# Fitting a minibinder to a RimJ/RimL family N-acetyltransferase

A tryptophan on a helix, followed directly by three acidic residues, marks this site on the target, a RimJ/RimL family protein N-acetyltransferase from Actinomycetes.

Target sequence: MTIKLRAVDEDDLPFLYKLTSDPDHTGIHQWYGWQNPHRLRRRWEDDGLVGDEGGMLIITKDDDRAGFVSWRKQITSRASFSWSMGLIVAPEFRGKGYGTEAQKLIVRYLFDHSTVNRIEAATEIGNLSEQRALEKAGFTREGVLRGSGFRAGRWHDGVLYGIVRADLDGEL

Starting minibinder, 68 residues: VDLSGKEFSVEEYARMVAEFIRRGNAADLRAGIKALSESFARNPFSPDAKILRALRRALFRALRRVER

Predicted structure:
């Protein structure tokens, strides 16, 4: 395994801000406008970006920063929730299978440390590389989310993917 | 001080945090912040994680005072 996840340290914050706020680094399907640059630092100071409602971890390739994974709680009933996850791979690390490996790592992390039965991810229907990465990571395509995201002046269709604990039985 | 890779009980962390704040050494305070972040990231949903986050915030406040 050449890809690892680790906790966010203070020195990572400029890198994370660049990936989440600079349209050239975020990617055309994931940039949703300008953000307050101090919000990430405040969250990191508060809980290290690993909290009860969600978090972020750094993706590393041989100790180099390659991107991040993130997750947030999605309430599904009075007695249940799922995780909704995402990631951004830094431009210089794209196209090398690292997104697929990072998705496998965050899925195992979330299942190993919480009682959740399901993790989901959504991406734009035009983001074919993310869709392929999710399928390679073991997610099942579950449907088109018509007109689910407003970006760049128009509504875009999304695609919902899910993975449940039973999908991993042969890998534990 | 290097605390990486080690796991301590909540009580052990609390004692270390109190001592690091008393000493007021910026390097120790930073080492504690890093160790606590790694600790609750390993089991982020346990009941102890909230206490570890609070201890980390106390170290951060102390660090800011030392570096003024």
């Amino acid at each position: 395994m050449t890809i690892k996840l680790r906790a966010v340290d203070e020195d990572d914050l400029p890198f994370l801000y660049k990936l989440t706020s600079d349209p050239d680094h975020t990617g055309i399907h994931q940039w949703y406008g300008w953000q307050n640059p101090h919000r990430l630092r405040r969250r990191w100071e508060d809980d290290g970006l690993v909290g009860d409602e969600g978090g972020m971890l750094i993706i590393t390739k041989d100790d180099d920063r390659a991107g991040f994974v993130s997750w947030r709680k999605q309430i599904t009933s009075r007695a249940s929730f799922s995780w909704s996850m995402g990631l951004i791979v830094a431009p210089e690390f794209r196209g090398k299978g690292y997104g697929t490996e990072a998705q496998k790592l965050i899925v195992r992390y979330l299942f190993d440390h919480s009682t959740v039965n399901r993790i989901e991810a959504a991406t734009e229907i035009g983001n074919l590389s993310e869709q392929r990465a999710l399928e390679k990571a073991g997610f099942t395509r579950e449907g088109v989310l018509r007109g689910s995201g407003f970006r760049a002046g128009r509504w875009h269709d999304g695609v919902l993917y899910g993975i449940v604990r039973a999908d991993l039985d042969g890998e534990l | 001080v290097d605390l990486s890779g080690k796991e301590f009980s909540v009580e052990e962390y609390a004692r270390m945090v109190a001592e690091f704040i008393r000493r007021g050494n910026a390097a120790d305070l930073r080492a504690g912040i890093k160790a606590l972040s790694e600790s609750f990231a390993r089991n982020p949903f346990s009941p102890d994680a909230k206490i570890l986050r609070a201890l980390r915030r106390a170290l951060f406040r102390a660090l800011r005072r030392v570096e003024r």

That tryptophan is the target's W44, and its acidic neighbours are E45, D46 and D47. The binder meets the target with helix 2, helix 3 and the loop between them. Each step makes substitutions in the running best, initially the starting design. All structures and binding outcomes here are computed predictions, with no experiment behind them.

## 1. K50Y+R56I

Q: What's the binding verdict on K50Y+R56I?

A: Unfavorable: much weaker predicted binding. On binder helix 3, K50 forms a salt bridge with target D52, and R56 hydrogen-bonds to the backbone of target W44 and E45. The variant cannot be placed reliably on the target. Removing two positive charges beside an acidic surface is a plausible cause, though neither substitution can be blamed alone.

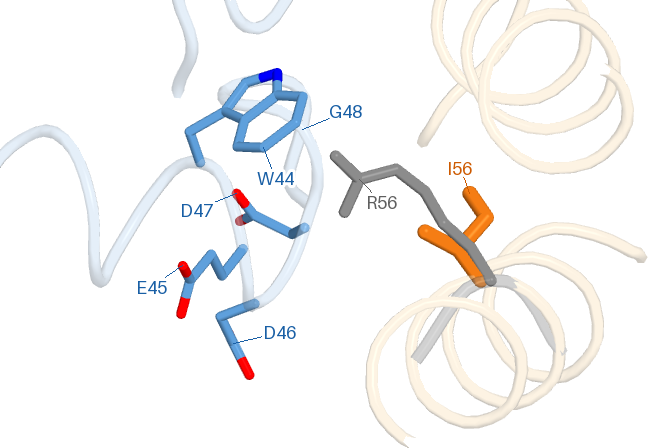
R56I, overlaid on the earlier design's pose, with the old side chain gray, the new one orange and target residues W44 to G48 blue. Only one of the repeated predictions is pictured each time, with dashes for its possible hydrogen bonds; only those that persist from model to model count as bonds in the text.

## 2. A41L+R53D

Q: How does the A41L+R53D variant stack up against the running best on binding?

A: Far behind it in the prediction, with no dependable bound structure. A41, on binder helix 2, hydrogen-bonds through its backbone to target Y109. R53, on helix 3, lies against target D47 and G51, bonds to the V50 backbone and pairs with D52. An aspartate there would probably repel those acids, but its effect is not separated from the leucine's.

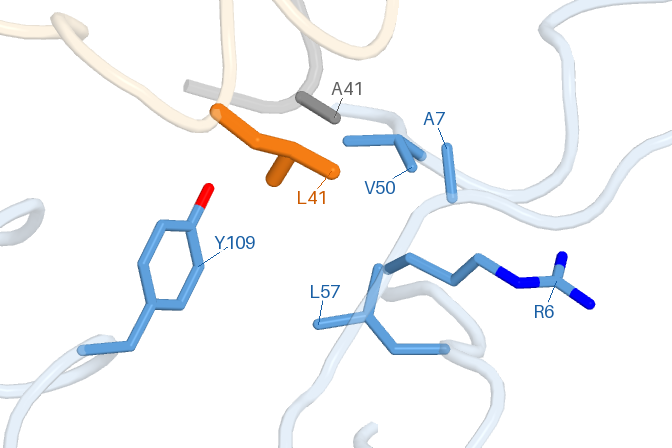
A41L beside target R6, A7, V50, L57 and Y109.

## 3. N25D+R56N

Q: Would N25D+R56N be a step backward for this binder?

A: Yes, predicted binding worsens sharply, and the binder's placement becomes uncertain. N25 sits in a binder loop with no lasting target contact, so suspicion leans toward R56N: asparagine may be too short to reach the backbone of target W44 and E45. Both substitutions also make the binder more negative, which could matter against this acidic site.

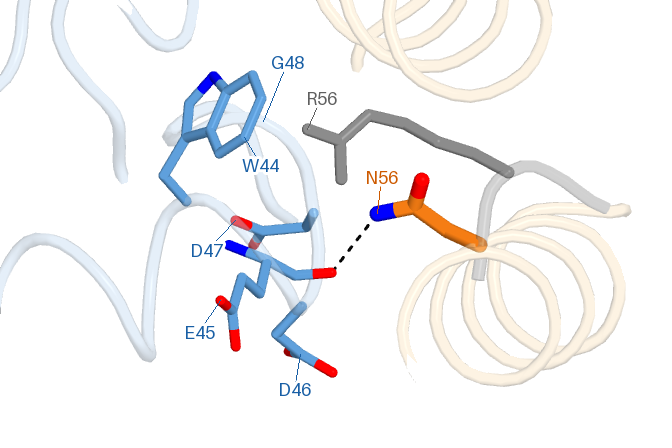
R56N facing the target stretch from W44 to G48.

## 4. K50R

Q: Would K50R be a gain or a loss for binding to the target?

A: Neither one, as modelled. Arginine on binder helix 3 makes the same salt bridge to target D52 as lysine does. Either long, positive side chain appears to serve, and the running best keeps K50.

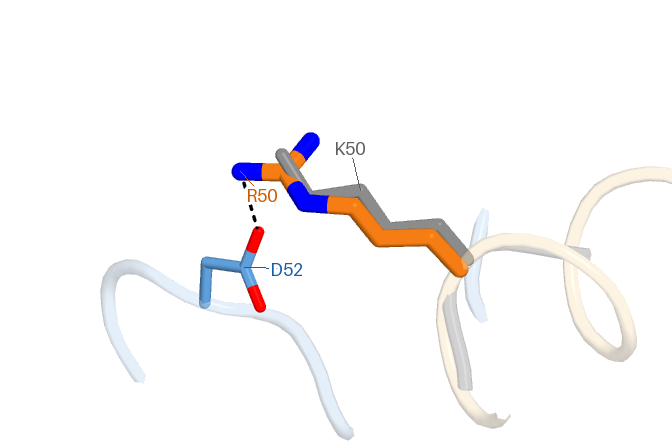
K50R next to target D52.

## 5. R57A

Q: Would the R57A variant be a stronger or a weaker candidate for binding the target?

A: Weaker, the prediction suggests. R57, on binder helix 3, rests against target D46, pairs with its charge and hydrogen-bonds to its backbone. Alanine has neither the reach nor the charge for this, and the variant has no trustworthy pose. The arginine's hold on D46 probably helps position the helix.

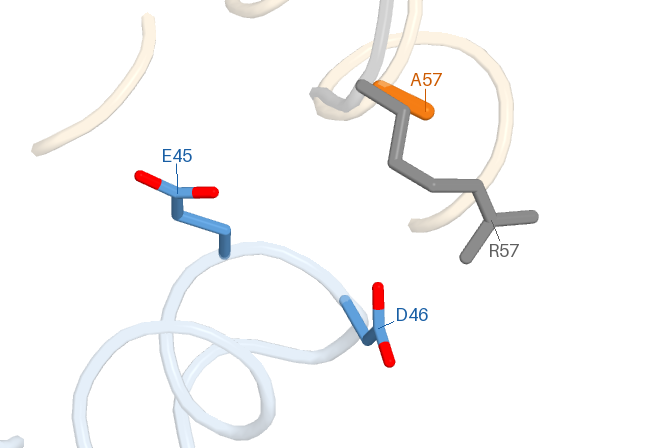
R57A opposite target E45 and D46.

## 6. N43H+R64K

Q: Any binding benefit from N43H+R64K?

A: No predicted benefit, and no harm. Binder loop residue N43 only grazes target H113, and histidine finds no consistent partner. On helix 3, lysine preserves R64's salt bridge to target E45. Elsewhere, binder I33 and A41 gain packing with target W44 and A7, while some packing on target V50 and D46 goes, as does binder K50's salt bridge. These shifts may cancel out. Neither substitution is kept.

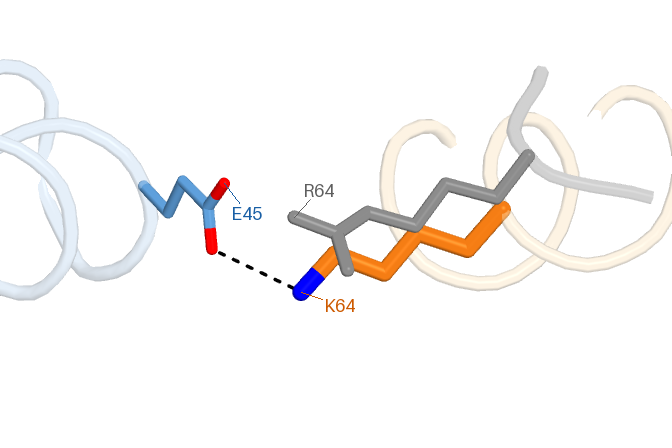
R64K alongside target E45.

## 7. R56Y+F60H

Q: What's the binding verdict on R56Y+F60H?

A: Indifferent: no real change in computed binding. On binder helix 3, Y56 hydrogen-bonds to the backbone of target W44 and G48 and lies along E45 to G48, while H60 retains phenylalanine's packing on target W44 and E45. Position 56 can thus do without a charge, at least in this pair, perhaps because tyrosine offers reach, hydrogen bonding and a broad face. The starting design remains the running best.

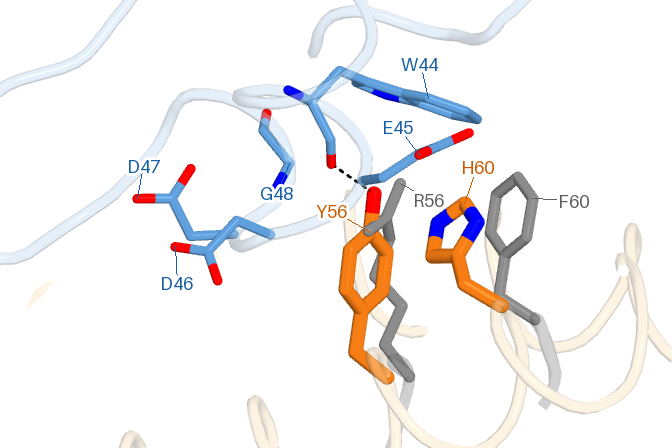
R56Y+F60H against target residues W44 to G48.

## 8. S37Q

Q: How does the S37Q variant stack up against the running best on binding?

A: Ahead of it, by prediction. Serine on binder helix 2 hardly reaches target A7. Glutamine settles against target A7 and G48, and hydrogen-bonds to W44 and to the backbone of V8 and G48. Its extra length apparently carries a polar group across a gap that serine cannot span. S37Q is carried forward.

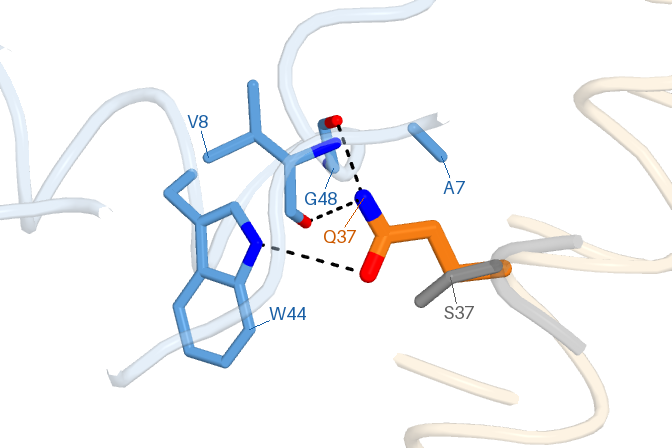
S37Q among target A7, V8, W44 and G48.

## 9. A41F

Q: Would A41F be a step backward for this binder?

A: No, a predicted step forward. Alanine on binder helix 2 touches target V50. Phenylalanine instead spreads over target R6, A7, L57 and Y109, keeping the backbone hydrogen bond to Y109. The ring likely covers a largely nonpolar patch that a methyl group leaves open. Binder R57 also regains its salt bridge to target D46. A41F joins S37Q in the running best.

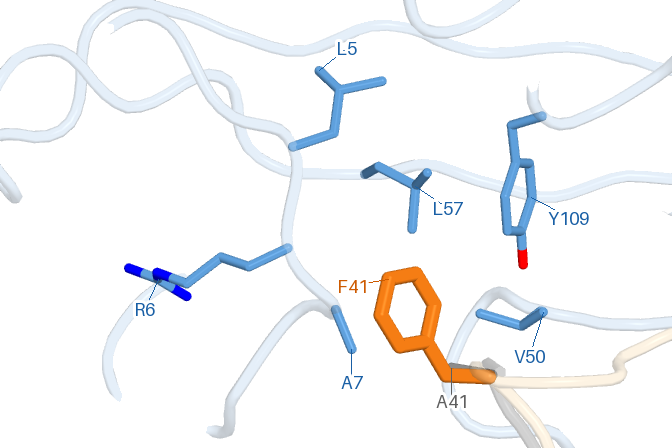
A41F with target L5, R6, A7, V50, L57 and Y109.

## 10. F40I+F60V

Q: Would F40I+F60V be a gain or a loss for binding to the target?

A: A predicted gain. On binder helix 2, F40 contacts target D47, G48 and V50, whereas isoleucine keeps only V50. On helix 3, valine retains F60's contact with target E45 but loses W44. Meanwhile binder R56 comes to rest on target W44, and binder R64 gains a salt bridge to target E10, albeit near the like charge of target R41. Smaller side chains may let the helices seat better, though neither earns the credit alone. Both are carried forward.

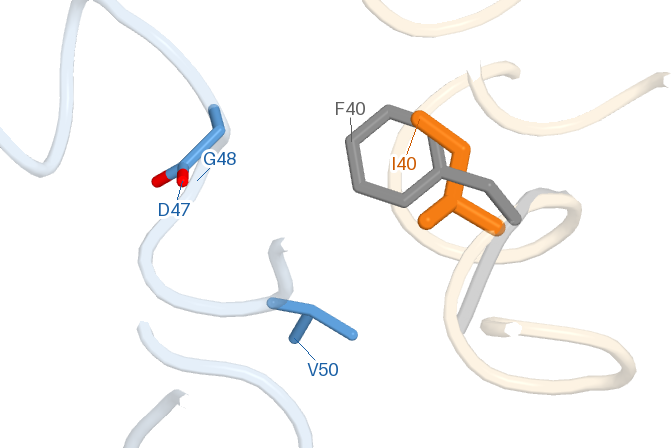
F40I near target D47, G48 and V50.

## 11. Q37Y

Q: Would the Q37Y variant be a stronger or a weaker candidate for binding the target?

A: Much weaker, as computed. Glutamine on binder helix 2 fits against target A7 and G48, and with tyrosine no convincing complex emerges. Taken with serine's result, this suggests a space that rewards a slender, flexible side chain of some length but cannot take a rigid ring. Q37 stays.

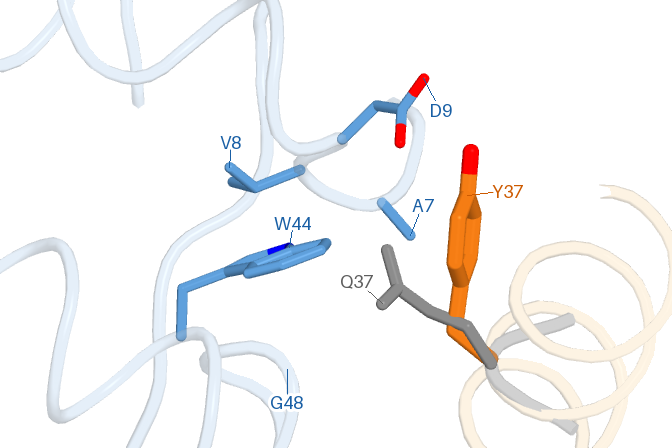
Q37Y amid target A7, V8, D9, W44 and G48.

## 12. I40E+F45I

Q: Any binding benefit from I40E+F45I?

A: None. The pair is a large predicted liability and leaves the pose in doubt. Binder I40 leans on target V50, and F45, in the binder loop, nestles among target W71, W83, L110, H113 and S114. Glutamate would put a charge against a nonpolar residue close to acids, while isoleucine may fill the aromatic-lined pocket poorly. Either or both could be responsible.

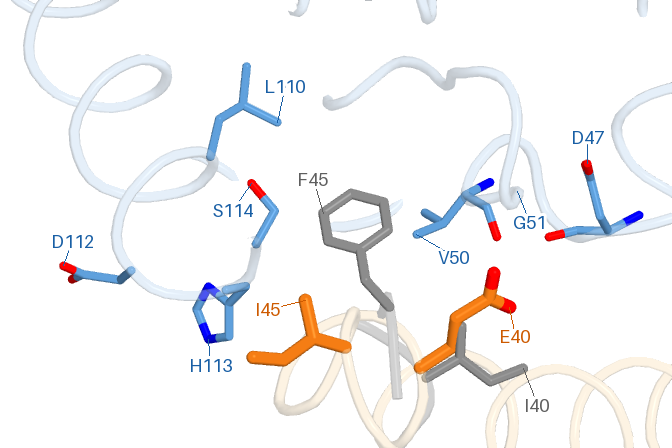
I40E+F45I, superimposed on the earlier design's pose, with target residues including D47, V50, L110 and H113.

## 13. R53L

Q: What's the binding verdict on R53L?

A: Unfavorable: far weaker modelled binding. Leucine on binder helix 3 still touches target D47, but gives up arginine's packing on G51, hydrogen bond to the V50 backbone and salt bridge with D52. Farther off, binder F45 loses target L110, and binder R64 loses target E10. Nonpolar bulk seems a poor substitute for polar anchoring to this acidic loop.

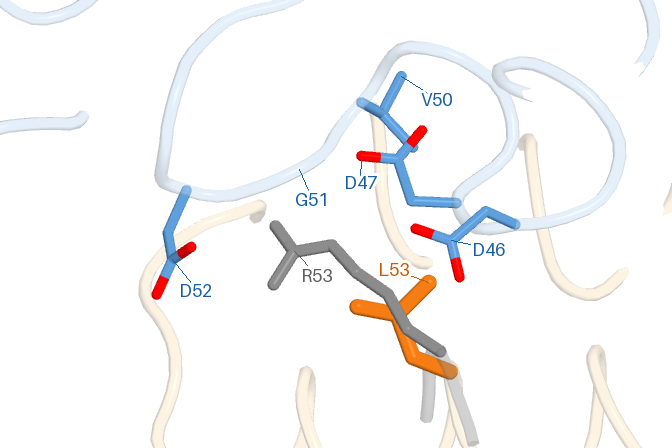
R53L facing target D46, D47, V50, G51 and D52.

## 14. I40K+R56K

Q: How does the I40K+R56K variant stack up against the running best on binding?

A: It is predicted to fall far behind, with no reliable placement. At binder position 40, lysine brings a charge to the nonpolar contact with target V50. At binder position 56 it keeps the charge but lacks arginine's flat, branched tip, which may be what suits packing on target W44 and bonding to the W44 and E45 backbone. The two effects cannot be told apart.

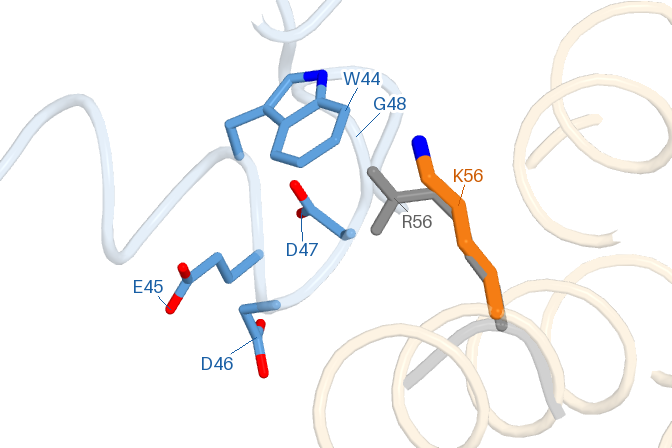
R56K, laid over the earlier design's pose, beside target W44 to G48.

## 15. A14R

Q: Would A14R be a step backward for this binder?

A: No, the prediction is more like standing still. Position 14 lies on binder helix 1, where neither alanine nor arginine keeps contact with the target. Binder I33 picks up packing on target W44, to no evident advantage. Positive charge away from the interface seems to add little, and A14 stays.

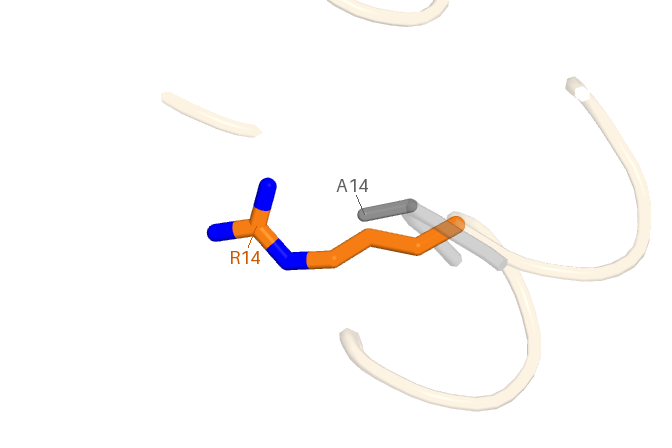
A14R, with no target residue near enough to draw.

## 16. R42K

Q: Would R42K be a gain or a loss for binding to the target?

A: Neither one is predicted. R42, on binder helix 2, hydrogen-bonds through its backbone to target H113, while lysine only brushes that residue. The bond therefore looks dispensable, at least with lysine in place. The running best retains R42.

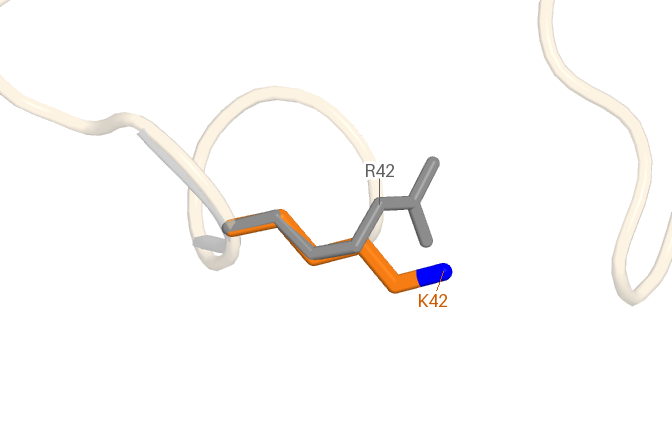
R42K, with no target residue within drawing range.

## 17. F45A+K50E

Q: Would the F45A+K50E variant be a stronger or a weaker candidate for binding the target?

A: Weaker, it seems from the prediction. In the binder loop, alanine gives up F45's packing on target W71, W83, L110 and S114 and merely skims H113. On helix 3, K50 by now scarcely meets target D52, and glutamate makes no stable contact. The emptied pocket is the likelier cause, though repulsion from target D52 may contribute.

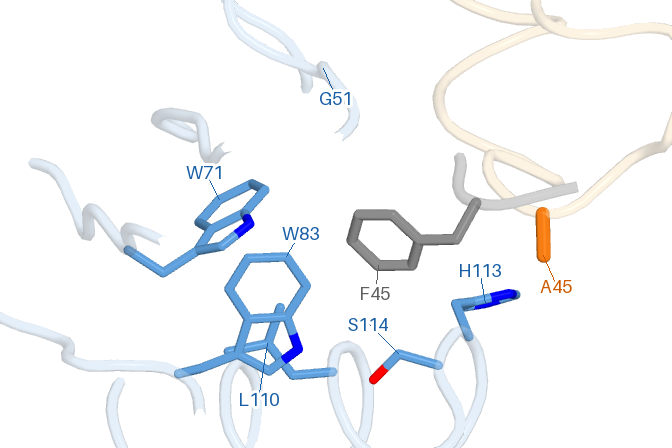
F45A with target G51, W71, W83, L110, H113 and S114.

## 18. R42M

Q: Any binding benefit from R42M?

A: None. It's a predicted liability. On binder helix 2, methionine trades R42's backbone hydrogen bond to target H113 for a glancing touch. Lysine does the same without penalty, so the contacts do not explain the result. The positive charge shared by arginine and lysine may be what matters.

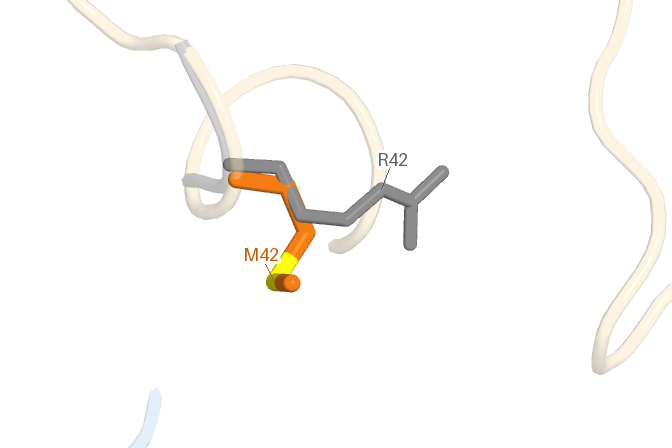
R42M, with no target residue close enough to show.

## What the target wants from a binder

The best design overall comes from step 10 and carries S37Q+F40I+A41F+F60V. It is predicted to bind far better than the starting design, with a confidently modelled interface.

Final sequence: VDLSGKEFSVEEYARMVAEFIRRGNAADLRAGIKALQESIFRNPFSPDAKILRALRRALVRALRRVER

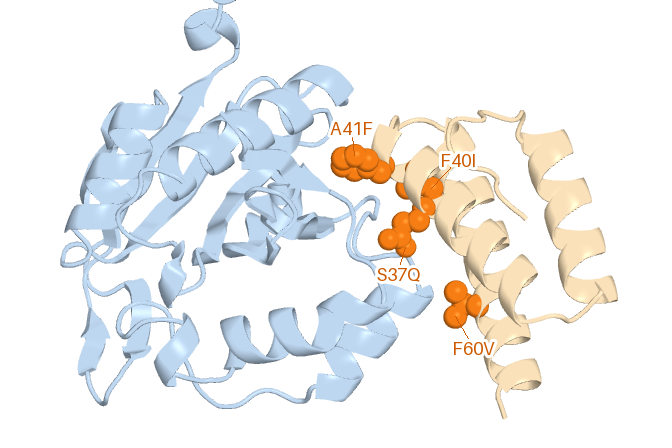
The whole final complex, with the target pale blue, the binder pale orange and side chains that differ from the start as orange spheres.

On binder helix 2 and the following loop, the predictions favor a close fit: glutamine at 37 against target A7 and G48, an aromatic ring at 41 over target A7, L57 and Y109, and phenylalanine at 45 in the pocket around target W71, W83 and L110. Smaller nonpolar side chains at binder positions 40 and 60 are favored as a pair.

On helix 3, they favor long side chains that bond to the target's acids and backbone. The clearest cases are binder R53, at target V50 and D52, and binder R57, at target D46. Position 56 appears to need reach and hydrogen bonding, from arginine or, alongside F60H, tyrosine. Binder R64 adds salt bridges to target E10 and E45, and binder K34, never varied, pairs with target D9. Arginine and lysine fare alike where compared at binder positions 42, 50 and 64.

In the binder, the predictions argue against tyrosine at 37, methionine at 42, leucine at 53 and alanine at 57. With less certainty, because the evidence comes from paired substitutions, they also disfavor a charge at 40, loss of the ring at 45, an acid at 53, and isoleucine, asparagine or lysine at 56.